Redesigning an antibody Fv against a mussel ankyrin repeat protein

Our target is an ankyrin repeat domain-containing protein from Mytilus galloprovincialis, possibly just one domain of it.

Target sequence: MSFITELKLKMISSRKKLVLRKYQAQDEKTFNRNSIDYDIFLQLMKAINVCNFELAKLLLTSDIVNAQDASGATPIIAACRNCPRDKENEGIVFVDFLINKGAFLDLYDNNKKTAYDFAENNGLHNIKTHIALASNYQAVQQCF

Starting antibody Fv: VH: QVQLQESGPGLVAPSQSLSITCTVSGFPRTIYFDNWVRQPPGKGLEWLGMIRPSGSTNYNSALKSRLSISKDNSKSQVFLKMNSLHTDDTARYYCARFGLVSGSYWGQGTTVTVSS VL: DIVLTQSPASLSASVGETVTITCRASGNVNNFLAWYQQKQGKSPQLLVYYASYLEDGVPSRFSGSGSGTQYSLKINSLQPDDFGSYYCQHRSDLSVTFGGGTKLEIK

Structure prediction before any mutation:
Amino acid sequence: MSFITELKLKMISSRKKLVLRKYQAQDEKTFNRNSIDYDIFLQLMKAINVCNFELAKLLLTSDIVNAQDASGATPIIAACRNCPRDKENEGIVFVDFLINKGAFLDLYDNNKKTAYDFAENNGLHNIKTHIALASNYQAVQQCF
Amino acid sequence: QVQLQESGPGLVAPSQSLSITCTVSGFPRTIYFDNWVRQPPGKGLEWLGMIRPSGSTNYNSALKSRLSISKDNSKSQVFLKMNSLHTDDTARYYCARFGLVSGSYWGQGTTVTVSS
Amino acid sequence: DIVLTQSPASLSASVGETVTITCRASGNVNNFLAWYQQKQGKSPQLLVYYASYLEDGVPSRFSGSGSGTQYSLKINSLQPDDFGSYYCQHRSDLSVTFGGGTKLEIK
């Protein structure tokens, strides 16, 4: 219980050219805290990459929901990239959770692929439709 | 903490029209559809129709000819209009926001009695 | 149009019993199915979404299961607060449908 709460601590930027580009502010004084927050993001992305969405939900914070790893992937991009078709039911619930936590749908990885692009390419039709509807909702919300 | 509140006429004569306003505060981050649902006394829930964020609508096919749903985003309001009322339209009318996967937000409902 | 057939229409049970309510869809609803509890005089309250996921704050003695056209809500170890009406619901971007309801009464 308490160590899970500690793993959810607010992420502080840590160095590395591979991950956390948007949240990175490196200095040697923050290395230990950055290591903990960077470790939380690494654990989050590892959990997503093996489709452990229950653990991923516990690790997610508002500070890392839109963080990008070395490949440019955000958590929602990674979810769509790594989710096999036979886990789409679990995947759509996690994607819905990420959107509720403020996941941006228009960010690209380093190959200029969005979460929608990965869902489409991987045959994740329900996730793709959900992302498309959410993107339209976000566009309407911006106008008002 | 999405909150919905219905405001309606209470008592309406047969053959007249019903107009109900849903005032919404708070917004979920995920997609949602604004819906109208009614429940006659002692009976089950009946979906009437929805309005999407785009403003497009779909209706219960059995009631479609009598229903109109619209909204005013600047006032955070959703409107239901039902024409040609019958006494069996007496019900509690709810506005509700549903997501596709998660999310369910209901008003308290407003009772409409259709009586001569 | 999807039609949801809910059974039983009414059910009497004692505190501590386990009950199951079923919901059959006229076509595949792809797990876009929710379960609600409604207490007399109150708005419906979400229990389960996407067939088997519990809404926050719902006791773990509730569980949803099923796929395709066949879905169930199970209530283990009934408590006095569990008596009321239960509805299944299908959701899509085109329509919403409710089952006919199940009234769960204390025996």
């Amino acid at each position: 219980m308490s160590f899970i709460t500690e793993l959810k601590l607010k992420m502080i930027s840590s160095r590395k050219k591979l991950v956390l580009r948007k949240y990175q502010a490196q200095d040697e004084k923050t290395f230990n805290r950055n290591s903990i927050d960077y470790d939380i993001f690494l654990q989050l992305m590892k959990a997503i990459n093996v489709c452990n969405f229950e653990l991923a939900k516990l690790l997610l914070t508002s500070d890392i929901v839109n963080a990008q790893d070395a490949s440019g992937a955000t958590p929602i991009i990674a979810a769509c990239r790594n989710c096999p078709r036979d886990k789409e039911n679990e995947g759509i619930v996690f994607v819905d959770f990420l959107i509720n936590k403020g996941a941006f749908l228009d960010l690209y990885d380093n190959n200029k692929k969005t979460a929608y692009d990965f869902a489409e390419n991987n045959g994740l039709h329900n996730i793709k439709t959900h992302i498309a509807l959410a993107s339209n909702y976000q566009a309407v919300q911006q106008c008002f | 903490q999405v909150q919905l509140q219905e405001s309606g006429p209470g008592l309406v004569a047969p053959s007249q029209s019903l107009s109900i306003t849903c005032t919404v505060s708070g917004f979920p981050r995920t997609i949602y559809f604004d819906n109208w649902v009614r429940q006659p006394p002692g009976k089950g829930l009946e979906w009437l129709g929805m309005i999407r964020p785009s403003g497009s609508t779909n209706y219960n096919s059995a009631l479609k000819s009598r229903l109109s749903i619209s909204k005013d985003n600047s006032k955070s309001q959703v409107f239901l209009k039902m024409n040609s009322l019958h006494t069996d339209d007496t019900a509690r009318y709810y506005c509700a926001r549903f997501g596709l996967v998660s999310g369910s937000y209901w008003g308290q409902g407003t009772t409409v009695t259709v009586s001569s | 149009d999807i039609v949801l057939t809910q059974s039983p229409a009414s059910l009497s049970a004692s505190v501590g019993e386990t009950v199951t309510i079923t919901c059959r869809a006229s076509g595949n609803v792809n797990n876009f199915l929710a379960w609600y509890q409604q207490k007399q005089g109150k708005s419906p309250q979400l229990l389960v979404y996407y067939a088997s996921y519990l809404e926050d704050g719902v006791p773990s003695r509730f569980s949803g299961s099923g796929s395709g056209t066949q879905y169930s809500l199970k209530i283990n170890s009934l408590q006095p607060d569990d008596f009321g009406s239960y509805y299944c619901q299908h959701r899509s971007d085109l329509s919403v449908t409710f089952g006919g309801g199940t009234k769960l009464e204390i025996k």

Every structure is computer-generated, and every binding effect is predicted from those structures rather than measured. H: and L: mark the binder's heavy and light chains, numbered sequentially; unprefixed residues are the target's.

The starting design lies across a mostly helical surface. CDR-H1 meets Asn100, Leu133, Ala134 and Tyr137, CDR-H3 sits over Ile92, Val93, Asp96 and His130, and light-chain aromatics cover the patch around Asn89. Each round modifies the working design, our best so far.

Round 1. We begin with H:Tyr32Ser + L:Tyr50Leu. H:Tyr32, in CDR-H1, rests against Tyr137; L:Tyr50, in CDR-L2, covers Asn89, Ile92 and Val93 and hydrogen-bonds to Asn89. Against the target, this variant is predicted to perform far worse than the working design. The serine hydrogen-bonds to Tyr137, but the leucine touches only Asn89. Losing two broad rings may cost more than the new contacts repay.

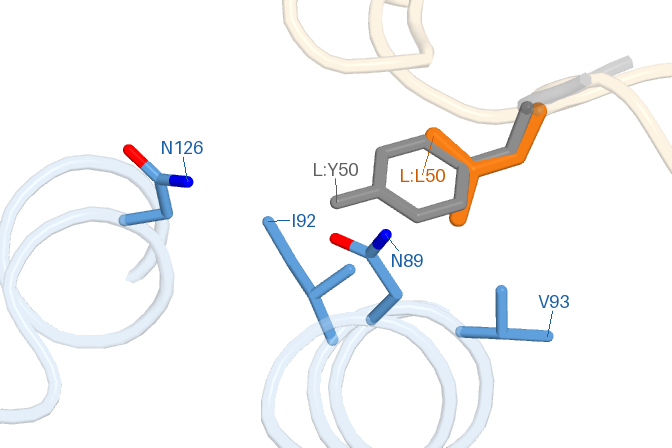
L:Tyr50Leu beside Asn89, Ile92 and Val93, with the old side chain gray, the new one orange and target residues blue. The close-ups each come from a single predicted structure, whose polar contacts are dashed; only those that persist from model to model count as bonds in the text.

Round 2. Next is H:Tyr32Trp + L:Phe32Ser, replacing the ring against Tyr137 and a CDR-L1 ring touching Ile92 and Asn126. The model expects binding to fall sharply. No reliable pose emerges, so crowding by tryptophan and lost packing with serine are only guesses.

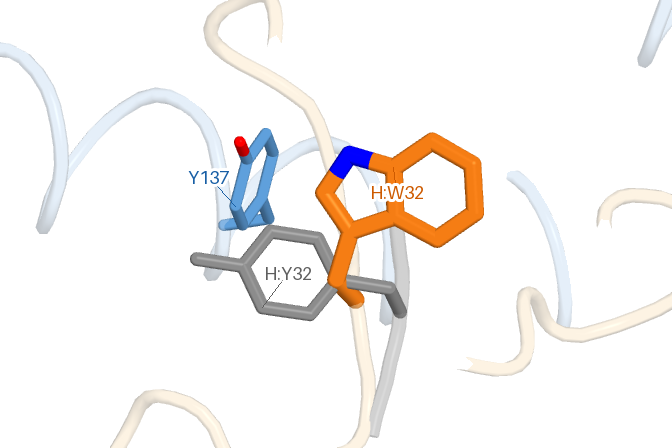
H:Tyr32Trp near Tyr137, with the variant laid onto the earlier pose.

Round 3. In H:Pro53Val + L:Tyr50Arg, we replace a CDR-H2 proline leaning on Tyr137 and the tyrosine over Asn89, Ile92 and Val93. Here's what that does: it greatly lowers predicted affinity. The binder finds no convincing placement. A charge may suit the Ile92–Val93 patch poorly, though the valine could also contribute.

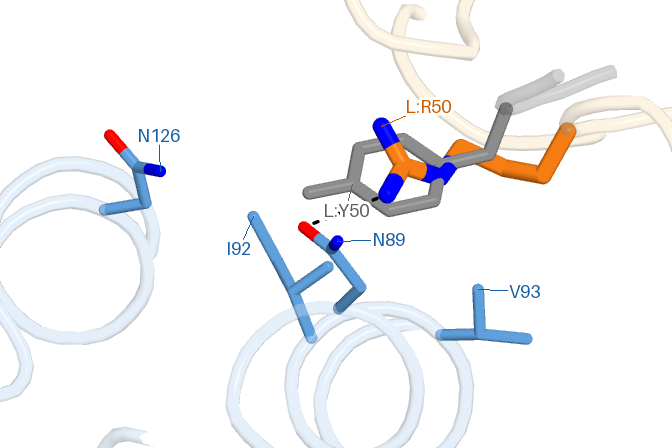
L:Tyr50Arg with Asn89, Ile92, Val93 and Asn126.

Round 4. Now take H:Arg29Trp + H:Ser102Asn. The CDR-H1 arginine touches Asn100, and the CDR-H3 serine hydrogen-bonds to Asp96. Relative to the working design, this pair is expected to bind about the same, so we leave it behind. Tryptophan lies against Gly102, while asparagine holds Asp96 through a backbone hydrogen bond. Keeping that link may explain the tolerance.

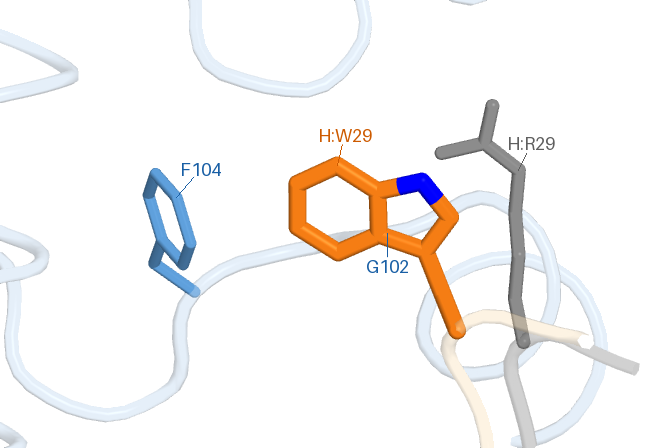
H:Arg29Trp near Gly102 and Phe104, with the old binder laid onto the new pose.

Round 5. H:Arg29Leu + H:Val101Arg alters the Asn100 contact and the CDR-H3 valine nestled among Ile92, Val93, Asp96 and His130. Once these changes are made, the binder is predicted to grip far more loosely. Its pose is uncertain. Arginine may be too long and polar for the valine's niche, despite the nearby aspartate.

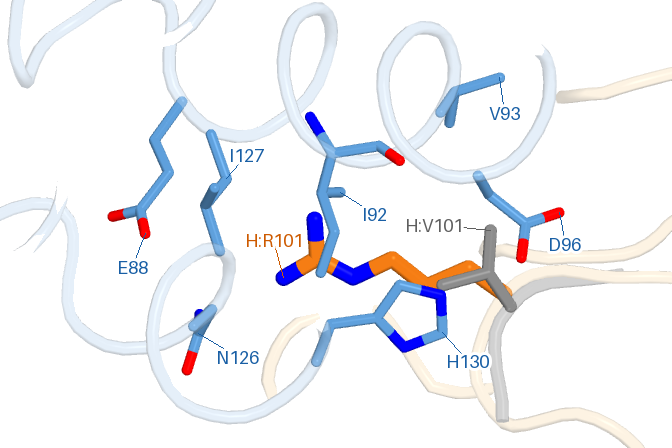
H:Val101Arg among Ile92, Val93, Asp96 and His130, with the variant laid onto the earlier pose.

Round 6. Here is the binder carrying L:Asn31Thr, at a CDR-L1 position that only grazes Asn89. It matches the working design in predicted binding and is not kept. Threonine also just brushes Asn89, suggesting a peripheral position, although H:Val101 loses touch with His130.

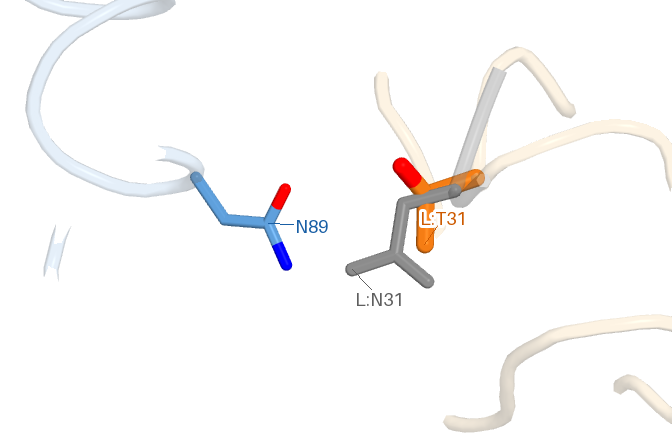
L:Asn31Thr beside Asn89.

Round 7. We try H:Pro53Gln + L:Tyr53Phe, where the proline touches Tyr137 and the CDR-L2 tyrosine touches Val93. Against the target, the variant is predicted to perform better, and it becomes our working design. Glutamine adds a hydrogen bond to Tyr137, and phenylalanine spreads across Asn89, Glu90 and Val93. H:Leu100 also reaches His130, while L:Tyr50 loses its hydrogen bond. Either the polar link or the wider packing could supply the gain.

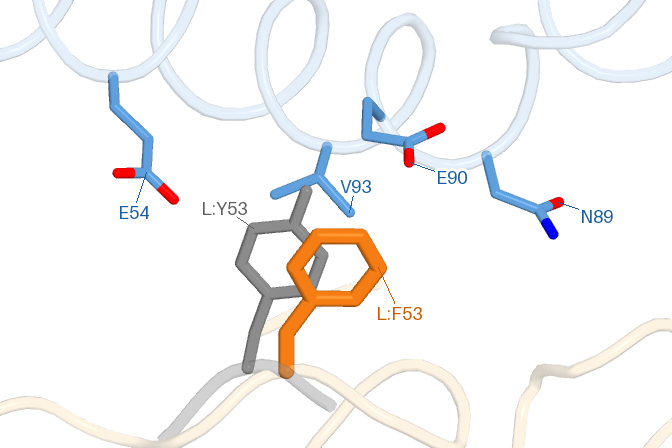
L:Tyr53Phe with Glu54, Asn89, Glu90 and Val93.

Round 8. L:Asn31Leu + L:Tyr50Met replaces the asparagine skimming Asn89 and the ring covering Asn89, Ile92 and Val93. The model expects binding to fall. Leucine now meets Asn89, but methionine reaches only Asn89 and Val93, leaving Ile92 to L:Phe32. A flexible chain may substitute poorly for a flat ring.

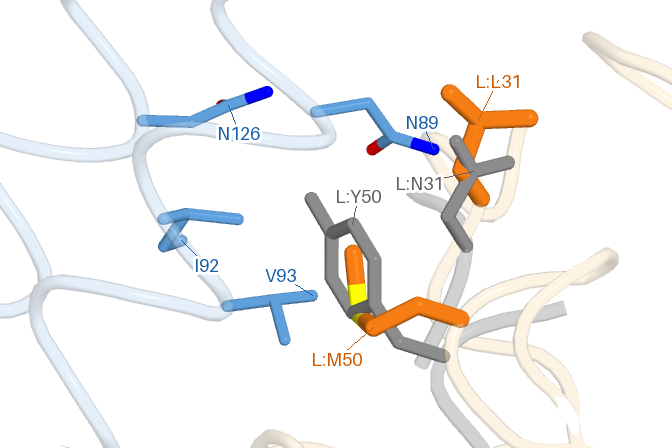
L:Tyr50Met + L:Asn31Leu near Asn89, Ile92 and Val93.

Round 9. Consider H:Ile31Arg + L:Asn31Thr. The CDR-H1 isoleucine lies on Leu133 and Ala134, and the asparagine hardly reaches Asn89. Together, the changes lower predicted affinity. Arginine keeps only Ala134, and H:Thr30 loses a hydrogen bond to Asp96. Since the threonine was neutral alone earlier, the likelier cause is arginine's charge on a nonpolar patch.

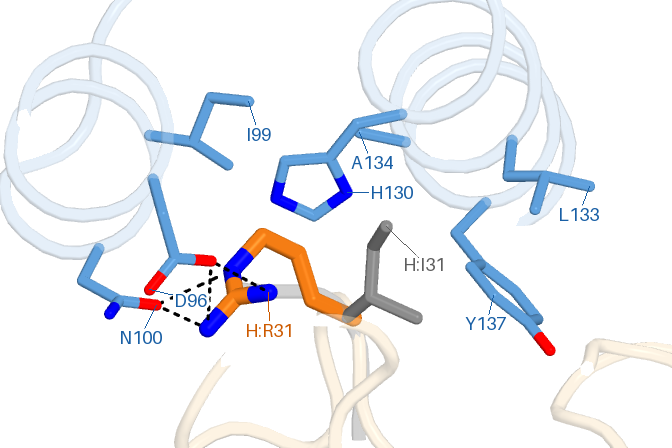
H:Ile31Arg near His130, Leu133, Ala134 and Tyr137.

Round 10. L:Asn31Leu + L:Tyr50Trp revisits the marginal Asn89 contact and the tyrosine over Asn89, Ile92 and Val93. Relative to the working design, it is expected to bind far worse. Yet tryptophan retains all three partners and hydrogen-bonds to Asn89, so the contacts don't explain the loss. Round 8 had the same leucine, which suggests tryptophan suits this site even less than methionine.

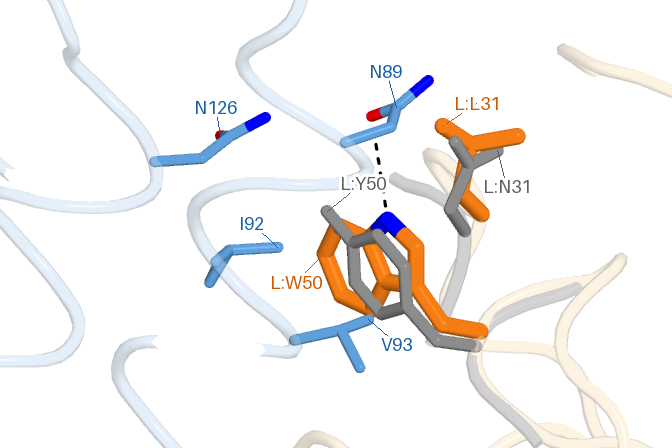
L:Tyr50Trp + L:Asn31Leu near Asn89, Ile92 and Val93.

Round 11. With H:Val101Asn + H:Ser102Glu, we replace the valine against Val93, Asp96 and His130 and the serine bonded to Asp96. The modelled grip becomes much looser. No dependable pose forms. Asparagine may forfeit hydrophobic packing, and Asp96 may repel the glutamate.

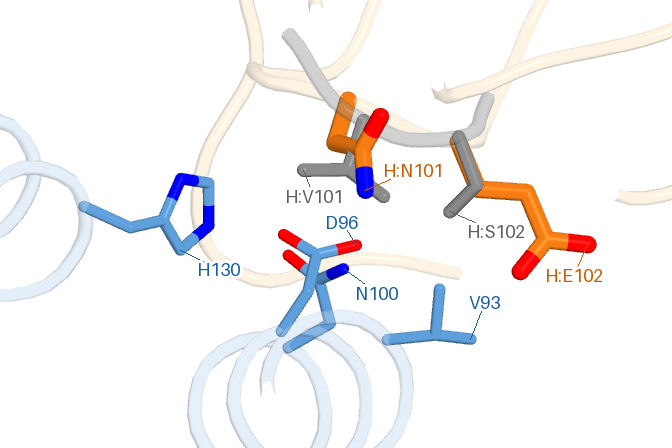
H:Val101Asn + H:Ser102Glu with Val93, Asp96, Asn100 and His130.

Round 12. Here the binder carries L:Tyr50Trp + L:Phe53Leu, exchanging two rings that together cover Asn89, Glu90, Ile92 and Val93. It badly underperforms the working design in predicted binding. The model cannot place it with confidence; perhaps this patch needs the particular shapes of the existing rings.

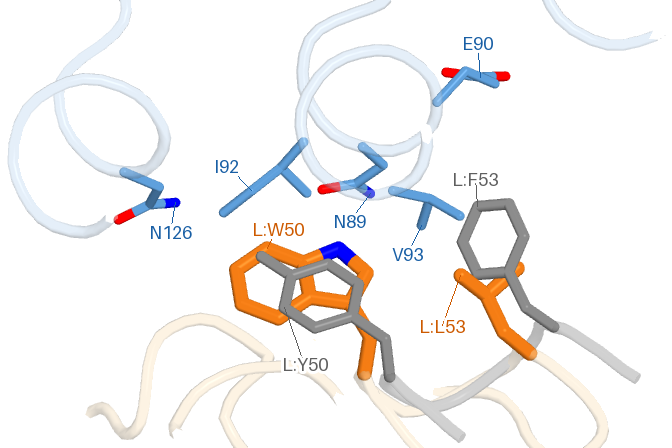
L:Tyr50Trp + L:Phe53Leu with Asn89, Glu90, Ile92 and Val93.

Round 13. H:Tyr32Glu + H:Gln53Glu changes two residues that touch Tyr137, the glutamine also hydrogen-bonding to it. Against the target, the variant is predicted to perform far worse. H:Glu32 makes no lasting contact, and H:Glu53 keeps the packing without the bond. Two carboxylates are probably costly to strip of water beside an uncharged ring.

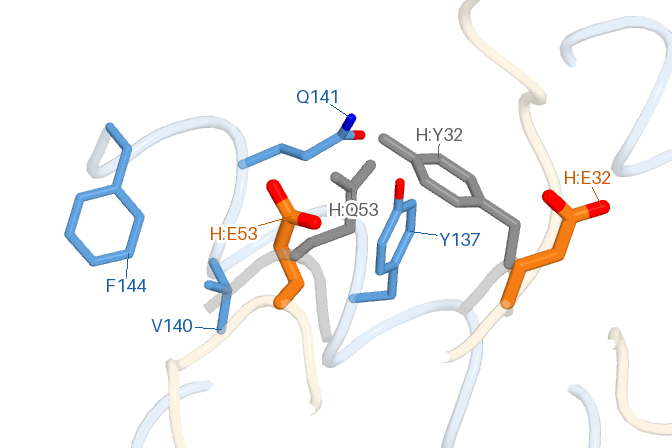
H:Gln53Glu + H:Tyr32Glu near Tyr137, Val140, Gln141 and Phe144.

Round 14. H:Ser54Asn changes a CDR-H2 serine that just brushes Val140. The model expects binding to rise, and we carry the change forward. Asparagine has equally little contact with Val140, so the contacts leave this gain unexplained.

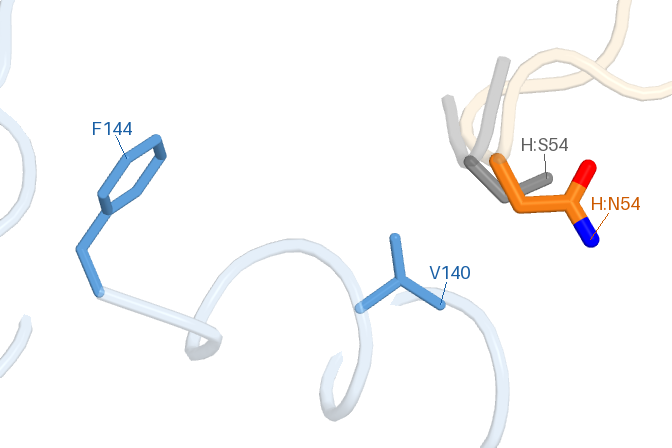
H:Ser54Asn near Val140 and Phe144.

Round 15. In H:Arg52Tyr + L:Phe53Leu, the CDR-H2 arginine only grazes Tyr137, while the phenylalanine spans Asn89, Glu90 and Val93. Here's what the pair does: it sharply lowers predicted affinity. Tyrosine gains Tyr137 and Val140, but leucine keeps only Val93. The pose shifts, separating H:Arg29 from Asn100 and H:Val101 from Val93, so local gains may come at the expense of the overall fit.

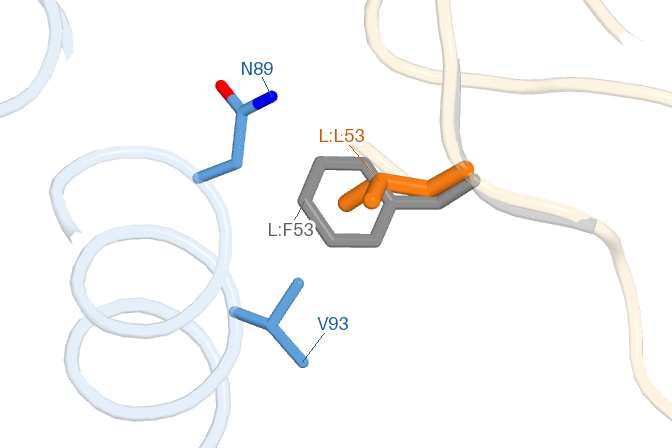
L:Phe53Leu near Asn89 and Val93, with the old binder laid onto the new pose.

Round 16. H:Arg29His + H:Ile31Phe replaces the arginine against Asn100 and the isoleucine now touching His130, Ala134 and Tyr137. Relative to the working design, the pair is expected to bind better, and we adopt it. Histidine keeps Asn100. Phenylalanine contacts Ile99, His130, Leu133, Ala134, Tyr137 and Gln138, with a backbone hydrogen bond to Asn100, and H:Arg52 now hydrogen-bonds to Tyr137. The ring plausibly fills the space between helices better, though neither change is tested alone.

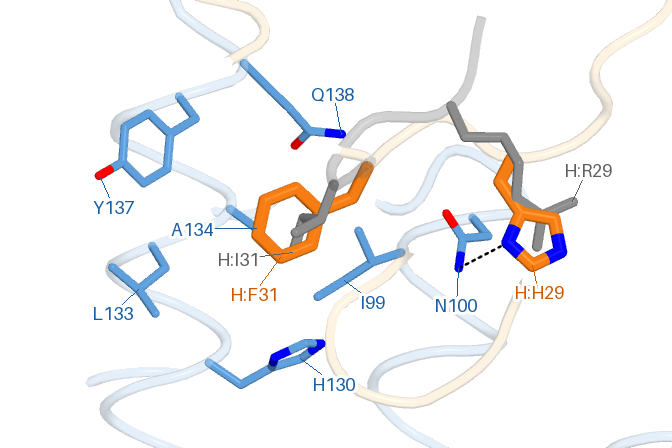
H:Ile31Phe + H:Arg29His with Ile99, Asn100, His130, Leu133, Ala134, Tyr137 and Gln138.

Our best design therefore carries H:Arg29His + H:Ile31Phe + H:Pro53Gln + H:Ser54Asn + L:Tyr53Phe. It is predicted to bind far better than the start, with a confidently modelled interface.

Final sequence: VH: QVQLQESGPGLVAPSQSLSITCTVSGFPHTFYFDNWVRQPPGKGLEWLGMIRQNGSTNYNSALKSRLSISKDNSKSQVFLKMNSLHTDDTARYYCARFGLVSGSYWGQGTTVTVSS VL: DIVLTQSPASLSASVGETVTITCRASGNVNNFLAWYQQKQGKSPQLLVYYASFLEDGVPSRFSGSGSGTQYSLKINSLQPDDFGSYYCQHRSDLSVTFGGGTKLEIK

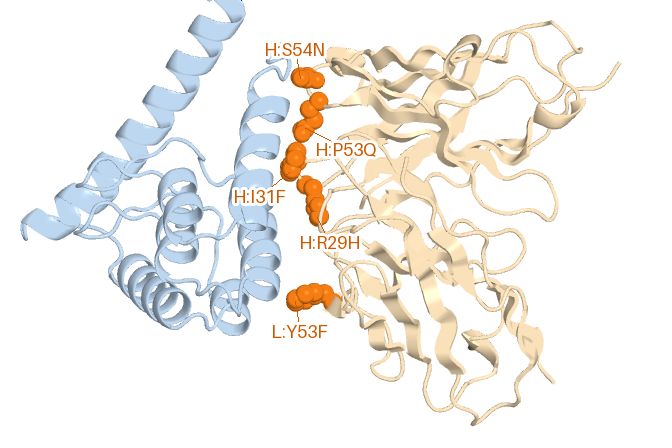
The final complex, with the target pale blue, the binder pale orange and side chains differing from the start as orange spheres.

So what does this target want? Bearing in mind that most changes came in pairs, the predictions favor phenylalanine at H:31, between Ile99 and the helix bearing Leu133, with H:Thr30 hydrogen-bonding alongside. They favor compact, nonpolar H:Val101 against Ile92, Val93 and His130, followed by an uncharged hydrogen-bonding partner for Asp96. Over Asn89 to Val93, they favor single aromatic rings, particularly L:Tyr50 and L:Phe53. Around Tyr137, they favor retaining H:Tyr32 and H:Arg52, with neutral amides at H:53 and H:54. H:29 and L:31 appear more forgiving.

The predictions argue against arginine on the nonpolar patches, glutamate beside Asp96 or Tyr137, and shrinking the light-chain rings or enlarging L:Tyr50 to tryptophan.